Mutating a nanobody against a bacterial STAS/SEC14 domain-containing protein

Target sequence: MQEITFITYKGVRILYEDLENAKQEDVLPWIERAKGVIRSQPEKSVLALLNVKNAKFDTEVTAALKEFAKGNEPYVKFAAVYGIEGLKEIIFKSVLTFTGRKNLVLCKTLEEAKDILASKV

Starting nanobody, numbered sequentially along the chain like the target: QVQLVESGGGLVQAGGSLRLSCAASGYTFSIAVTGWYRQAPGKERELVAGILYDGSFTYYADSVKGRFTISRDNAKNTVYLQMNSLKPEDTAVYYCAAADRRNLDKVYWGQGTQVTVSS

In silico complex, binder last:
């Protein structure tokens, strides 16, 4: 079951966005729930951890996640993404490079992601 | 449908160079990104380098940065990995892989080419 919940890590409140093992059909309903949580927060306040380990993407889901992330930008202080691996990582890094976005990083482990987010208070 | 064929592997002394080639055929319009993976005995396959189909962005693993260069032919059907300053730890089977632009989880794989670096 795909979840979205606040966790506390080293005294820091982190929004854990759990799409681990998500199938394509799970993502759109999750996005609708996640919008309600994120966009009710104060501007530039959210430390977001997105876990997409083993999630399945098609073009529709990918486009929806891009629009979701775009709409979240006013609310996010910093984001860490875990679970983008292999050839998809190359594409994601190219987008970060071209946009110049500095408040989002890819992480190799959940612990790394939590540590980075905790450092942004 | 995309087929990938690697070539250029072989035995080389440490400090030497090899150039791997990955020739793509079939519906190559569907390729979004091509990469080189390697797998040493007893280890997991790892992504070594990658290039977007239009050549606008390249990626290198830290272990090969500065020594390996990925490039593509102007005809857009062949990707190269120039491997310089080879070390024994670069010994592995090297695989070309490409992801489909409409489904990035659909990855086409070559059969692999052996690279052996002797001391």
């Amino acid at each position: 079951m795909q979840e979205i919940t606040f966790i506390t890590y080293k005294g820091v409140r982190i929004l854990y966005e759990d799409l681990e093992n998500a199938k394509q059909e799970d993502v759109l309903p999750w996005i609708e729930r996640a919008k309600g949580v994120i966009r009710s927060q104060p501007e530039k306040s959210v430390l977001a951890l997105l876990n997409v380990k083993n999630a399945k993407f098609d073009t529709e889901v990918t486009a929806a996640l891009k629009e979701f992330a775009k709409g979240n930008e006013p609310y996010v202080k910093f984001a860490a993404v875990y679970g983008i691996e292999g050839l998809k990582e190359i594409i994601f890094k190219s987008v970060l490079t071209f946009t110049g976005r500095k408040n989002l990083v890819l992480c190799k482990t959940l612990e790394e992601a939590k540590d980075i987010l905790a450092s942004k208070v | 449908q995309v087929q990938l064929v690697e070539s250029g592997g072989g035995l080389v002394q440490a400090g030497g160079s090899l150039r791997l080639s990955c020739a793509a055929s079939g519906y190559t319009f569907s390729i979004a990104v091509t990469g080189w993976y390697r797998q040493a005995p007893g280890k997991e396959r790892e992504l070594v380098a990658g290039i977007l189909y239009d050549g606008s962005f390249t990626y290198y693993a830290d272990s090969v940065k500065g020594r390996f260069t990925i490039s593509r032919d102007n005809a857009k059907n062949t990707v190269y990995l120039q491997m310089n300053s080879l070390k024994p730890e670069d010994t592995a089977v090297y695989y070309c892989a490409a992801a489909d632009r409409r489904n990035l989880d659909k990855v086409y794989w070559g059969q692999g080419t052996q690279v052996t670096v002797s001391s």

All structures and binding changes here are computed predictions for each variant, not measurements.

The first variant combines V33T in CDR1 with L52Y in CDR2 and is computed to be unfavorable. The binder's V33 lies against L87, I90 and I91, a nonpolar patch on a target helix, whereas threonine keeps only L87. Tyrosine at 52 meets target I91 as leucine did, and binder D105 gains a salt bridge to target K56. Putting a hydroxyl in place of a methyl at 33 may weaken the hydrophobic contact, though either mutation could be responsible. The starting design remains the parent.

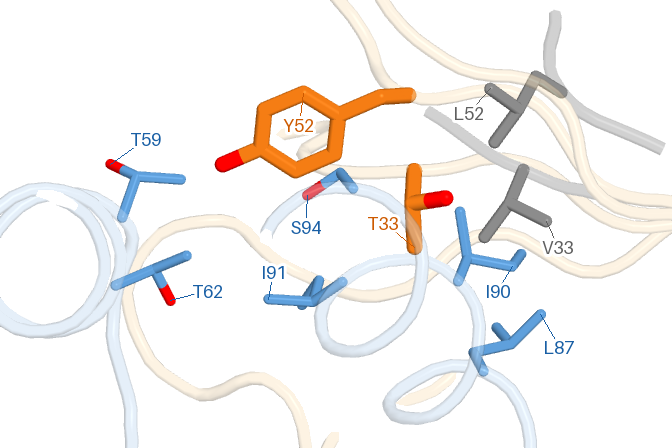
V33T and L52Y near target L87, I90 and I91, with old side chains in gray, new ones in orange and target residues in blue. In every panel, a dashed line is a polar contact in that particular model; the text follows the consensus of the predictions, so the two can differ.

D105E, in CDR3, is computed to be neutral. The aspartate forms a salt bridge with target K88 and a hydrogen bond to the backbone of target F57. Glutamate, longer by one carbon, keeps the salt bridge and rests against K88 but loses the hydrogen bond. The gain and loss may cancel, and the parent keeps D105.

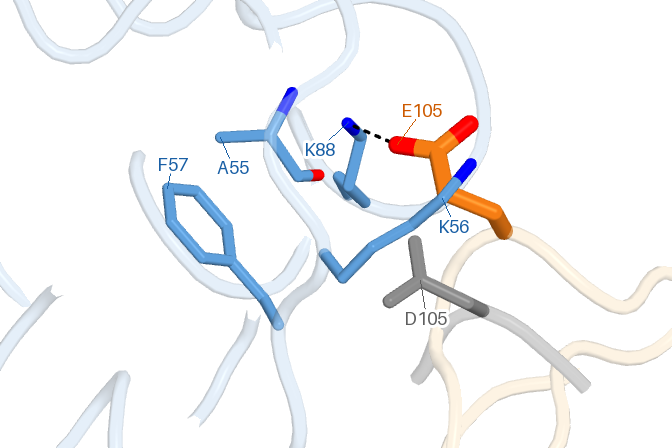
D105E beside target K56, F57 and K88.

For G35Y, in CDR1, the computed change is strongly unfavorable. The binder's glycine only grazes target L87, and with tyrosine there the complex cannot be modelled reliably. A residue with few contacts can still matter: having no side chain, glycine probably leaves room that the target needs.

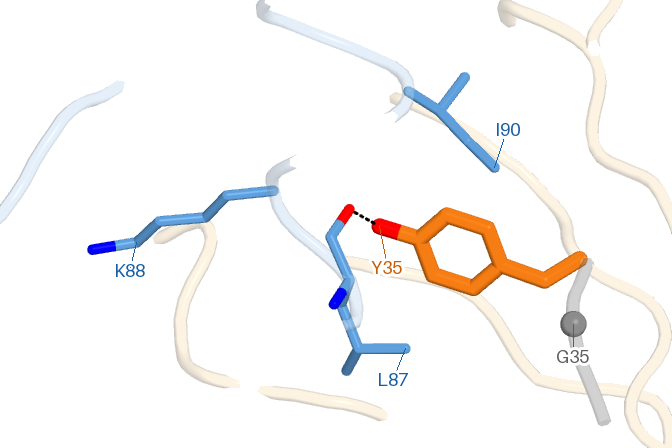
G35Y with target L87, K88 and I90.

Pairing G50M in CDR2 with R102T in CDR3 is also computed to be strongly unfavorable. In the parent, G50 lightly brushes target I90, and R102 has marginal contact with target D58 and T59. The variant has no dependable binding geometry to inspect. Methionine may crowd the helix, but this pair cannot separate that from the loss of arginine.

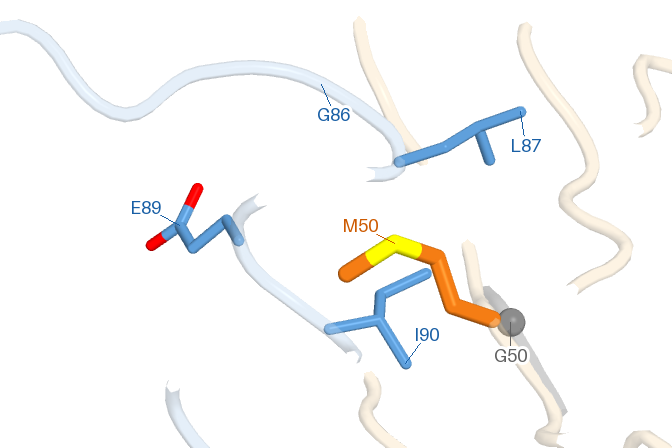
G50M, laid onto the parent's pose, near target G86, L87, E89 and I90.

S56M, in CDR2, is computed to make no real difference. Neither serine nor methionine holds a steady contact with the target, so the added hydrophobic surface apparently finds no partner. The mutation is not kept.

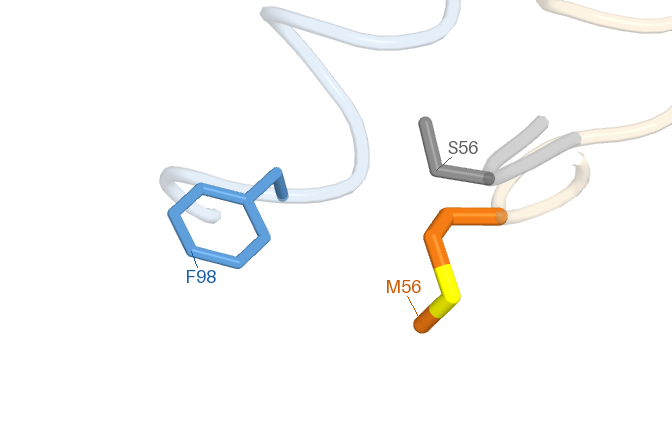
S56M with target F98.

G50L on its own is computed to be strongly unfavorable. Where glycine just reached target I90, leucine leaves the binder without a credible placement. Leucine would ordinarily suit an isoleucine neighbor, so the likely problem is space. Enlarging position 50 is enough to upset the modelled complex, without any change at 102.

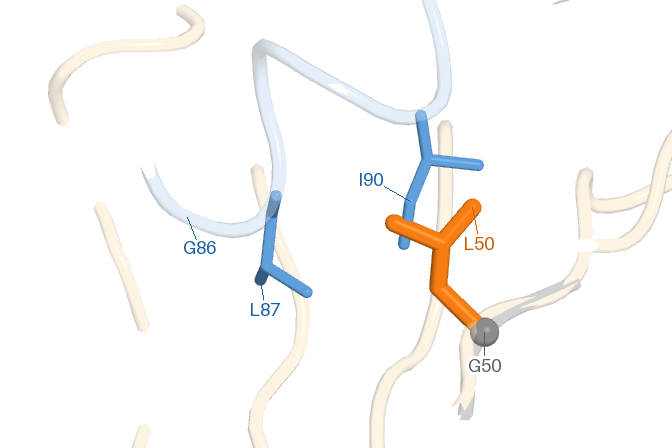
G50L, laid onto the parent's pose, beside target G86, L87 and I90.

The CDR3 double mutation L104Y and D105Y comes out as neutral in the computation. Tyrosine at 104 contacts target K88 and I91, just as leucine does. Tyrosine at 105 gives up the salt bridge to K88 and the hydrogen bond to target F57. Instead it lies along target A55, K56 and K88 and hydrogen bonds to the A55 backbone. Aromatic contact may compensate for the lost charge pair, and the parent stays as it is.

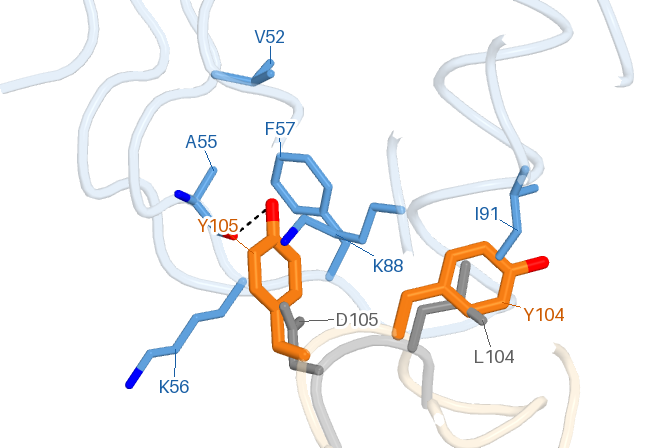
L104Y and D105Y among target A55, K56, F57, K88 and I91.

Together, F57Y and Y59V in CDR2 are computed to be neutral. Either ring at binder position 57 spans I90, K93, S94 and T97 on the target helix. The smaller valine at 59 retains I90 but no longer reaches K93, and the binder's framework Y37 loses its hydrogen bond to the backbone of target L87. The contacts do not explain why these losses cost so little. Neither mutation is carried forward.

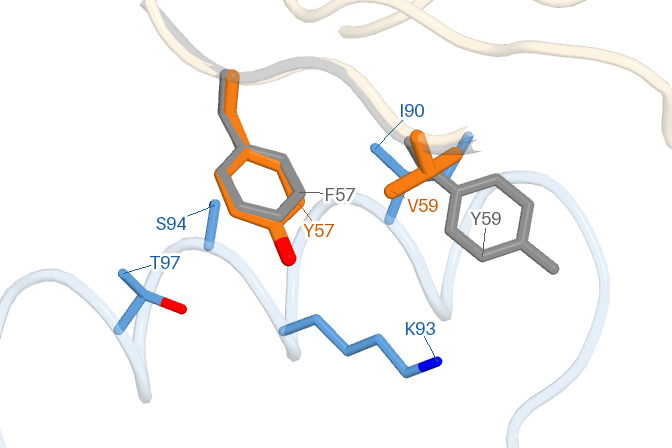
F57Y and Y59V along target I90, K93, S94 and T97.

With S56A, the computed binding is again essentially unchanged. Alanine, like serine and methionine, makes no lasting contact with the target. Since small, large and polar side chains fare alike, binder position 56 appears to lie outside the working interface, and serine stays.

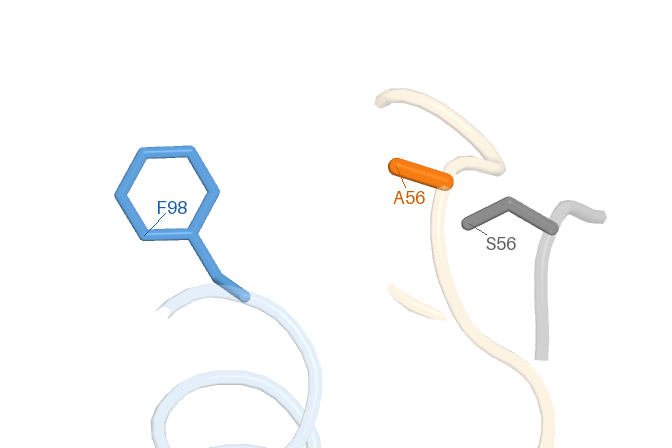
S56A with target F98.

The variant carrying G35N and F57N is computed to be strongly unfavorable. It yields no trustworthy complex, so only the parent's contacts can guide us. Asparagine at 35 adds polar bulk next to target L87, while asparagine at 57 removes the ring that covers target I90, K93, S94 and T97. Crowding at 35 would agree with G35Y, but both mutations may contribute.

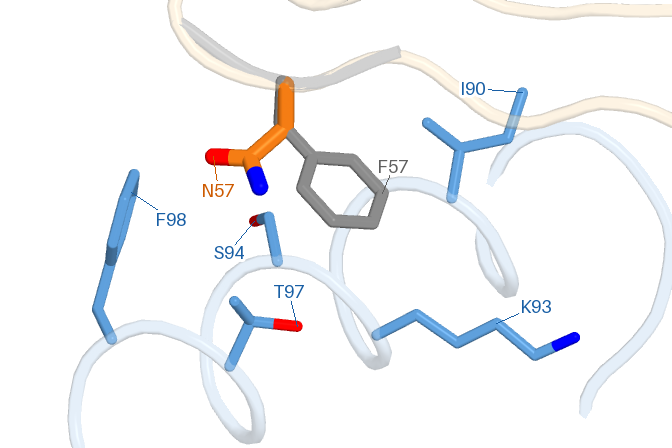
F57N, laid onto the parent's pose, near target I90, K93, S94 and T97.

Combining V33W with L52Y is computed to be strongly unfavorable. The valine's contacts with target L87, I90 and I91 and the leucine's with I91 give way to an uncertain binding arrangement. L52Y still allowed a defined complex when paired with V33T, which points toward the tryptophan, at least in this combination. Position 33 seems to need a side chain that is compact as well as nonpolar.

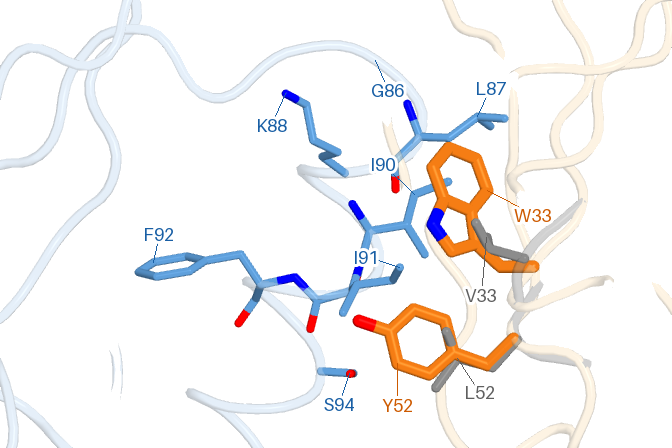
V33W and L52Y, laid onto the parent's pose, around target L87, I90, I91 and S94.

A99Y, in CDR3, is likewise computed to be strongly unfavorable. The alanine's methyl group touches target L87, and with a phenol ring added the binder cannot be placed with confidence. Binder V33, Y37 and V107 also surround that leucine, so there is probably little spare room.

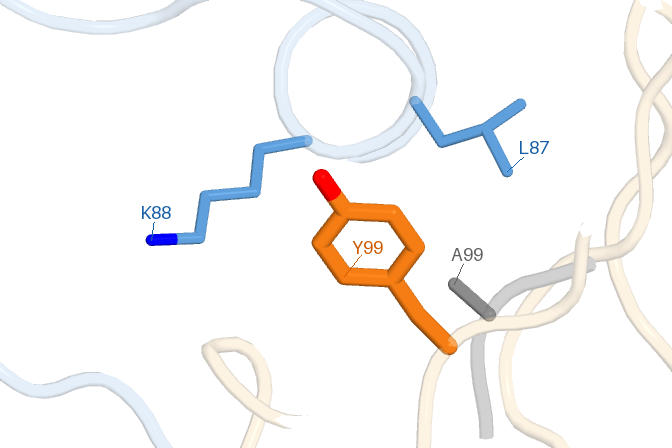
A99Y next to target L87 and K88.

F57V together with R102K is computed to be favorable. Valine at 57 keeps target K93 and S94 but lets go of I90 and T97. Position 102, formerly at the fringe of target D58 and T59, now makes a backbone hydrogen bond with target Q24, and binder T58 gains one with K93. Binder L47 shifts from target I90 to L87, L52 shifts from I91 to I90, and L104 loses I91. These scattered changes suggest that the binder settles slightly differently, though neither mutation alone can be credited. This variant becomes the parent.

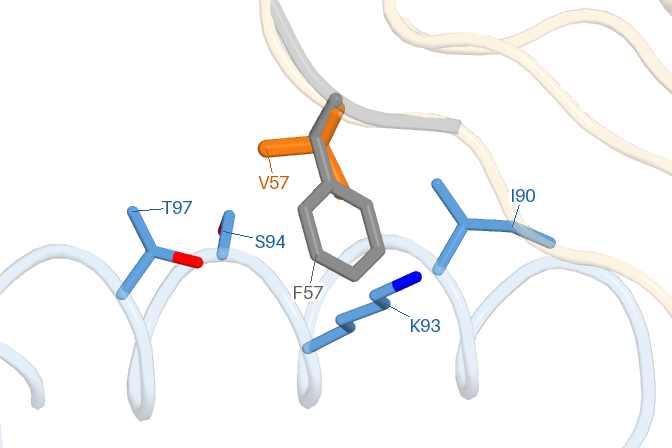
F57V with target I90, K93, S94 and T97, the old binder laid onto the new pose.

On the new parent, G50E with D105L is computed to be strongly unfavorable, and no reliable complex emerges. Glutamate brings bulk and charge to the narrow space by target I90. Leucine removes the salt bridges that D105 makes in this parent with target K56 and K88. An uncharged residue at 105 was tolerated earlier and a larger one at 50 was not, so G50E is the likelier cause.

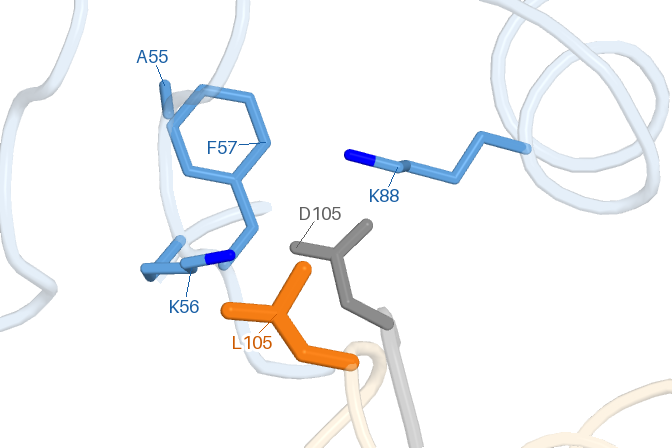
D105L, laid onto the parent's pose, near target K56, F57 and K88.

For A99I the computed effect is unfavorable. Isoleucine still contacts target L87 as alanine does, but binder V107 loses its own contact with that leucine. The branched side chain may simply displace a neighbor. Together with the larger penalty for tyrosine, this suggests a tight size limit at 99, and alanine is retained.

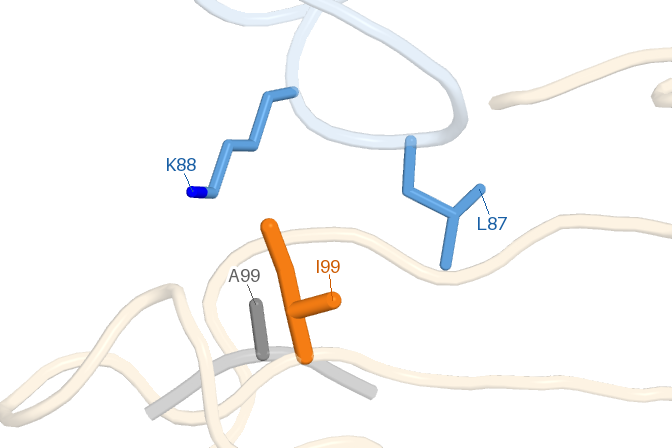
A99I next to target L87 and K88.

Y59W, in CDR2, is computed to be favorable. In the current parent the tyrosine contacts only target I90, while tryptophan extends over E89, I90 and K93. Its broad indole ring can cover both the isoleucine and the aliphatic stems of the charged residues, which plausibly explains the gain. W59 joins V57 and K102 in the parent.

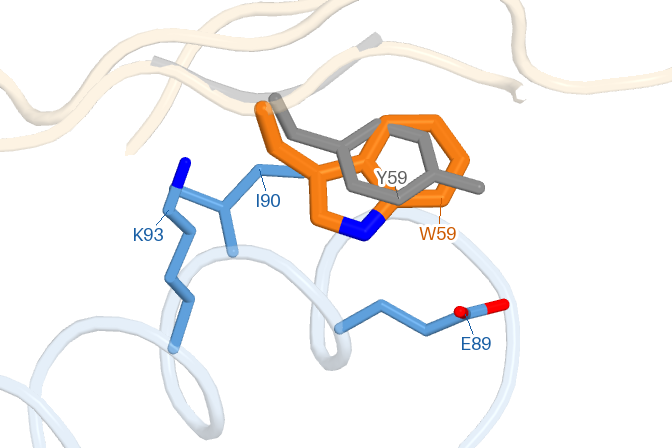
Y59W against target E89, I90 and K93.

Introducing G50R and V57I is computed to be strongly unfavorable. The parent's light contact from G50 to target I90, and those from V57 to K93 and S94, are replaced by a complex too uncertain to interpret. Position 57 has accommodated residues larger than isoleucine, whereas every replacement of G50 has come with a large penalty. The arginine is therefore the main suspect.

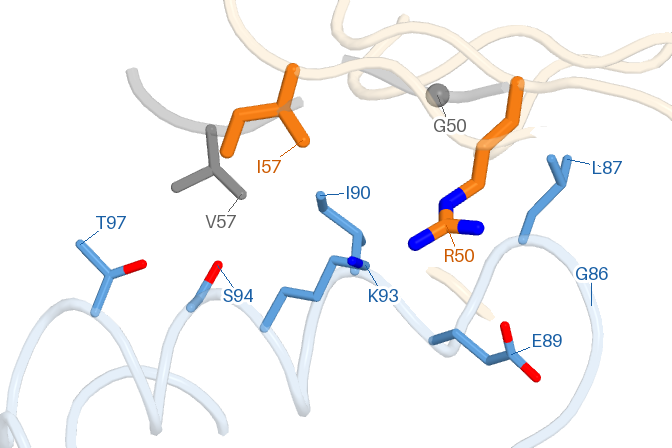
G50R and V57I along target L87, I90, K93 and S94.

The pair L52E and L104Y is computed to be favorable. Glutamate at 52 exchanges leucine's contact with target I90 for a hydrogen bond to S94. At 104, leucine already touches target F57 and K88 and shares a backbone-to-backbone hydrogen bond with that F57. Tyrosine keeps all this, extends to target D58, T59 and I91, and hydrogen bonds to T62 and the backbones of D58 and T59. A ring tipped with a hydroxyl seems well suited to this partly polar site. Yet L104Y was neutral alongside D105Y in the starting design, so the benefit may depend on its surroundings or on E52. Both mutations enter the parent.

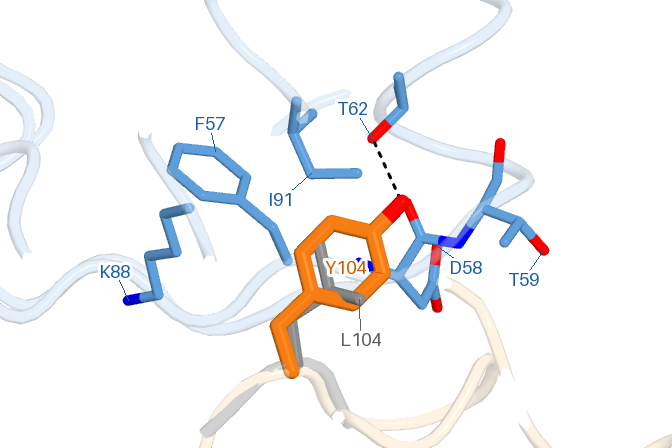
L104Y among target F57, D58, T59, T62, K88 and I91.

I51V in CDR2 with Y104N is computed to be strongly unfavorable. Isoleucine and valine at 51 both merely skim target I90. Asparagine at 104 preserves the backbone hydrogen bond with target F57 and contact with F57 and I91, but loses the interactions with D58, T59, T62 and K88. The loss of the tyrosine is the more likely explanation, although I51V could affect the binder's own structure. The parent is kept.

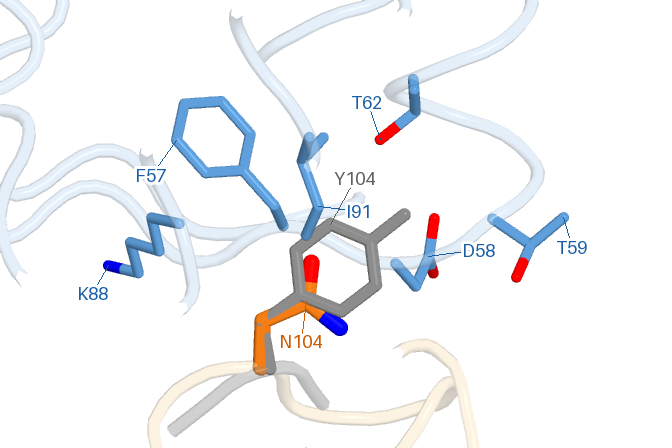
Y104N among target F57, D58, T59, T62, K88 and I91.

The best design overall carries L52E, F57V, Y59W, R102K and L104Y. It is predicted to bind far better than the starting nanobody, with a confidently modelled interface.

Final sequence: QVQLVESGGGLVQAGGSLRLSCAASGYTFSIAVTGWYRQAPGKERELVAGIEYDGSVTWYADSVKGRFTISRDNAKNTVYLQMNSLKPEDTAVYYCAAADRKNYDKVYWGQGTQVTVSS

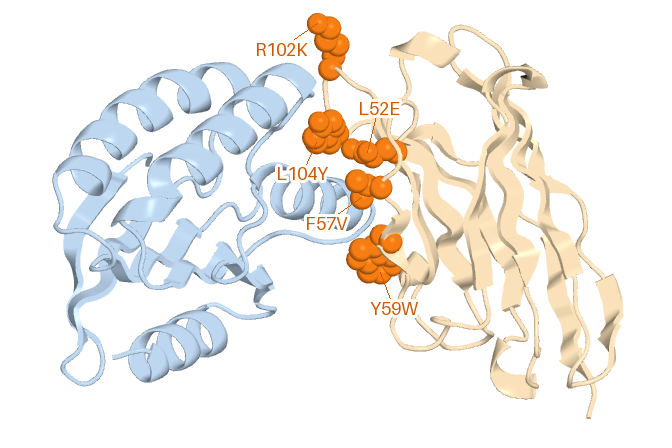
The whole final complex, with the target in pale blue, the binder in pale orange and the side chains that differ from the start as orange spheres.

The predictions favor a binder that fits closely around the target's L87, I90 and I91. Binder V33, L47, A99 and V107 supply nonpolar contact, and Y37 adds a hydrogen bond to the L87 backbone. This region appears to need glycine at 35 and 50, alanine at 99 and a compact hydrophobic residue at 33. Added bulk at these positions is the main thing to avoid.

Along the same target helix, the predictions favor a broad aromatic residue, binder W59, over E89, I90 and K93. The best design also has the small V57 against target K93, S94 and T97, and E52 hydrogen bonded to S94, though each arrived as part of a pair. Binder position 56 offers no evident gain.

Around target residues 56 to 62, the predictions favor a large side chain that can also hydrogen bond, with binder Y104 reaching T62 and the backbones of D58 and T59. A short polar replacement is best avoided there. Binder R101 and K102 add backbone hydrogen bonds with target T59 and Q24, respectively. D105 pairs with target K56 and K88, although the computed results suggest more freedom at that position than in the tight space around L87 and I90.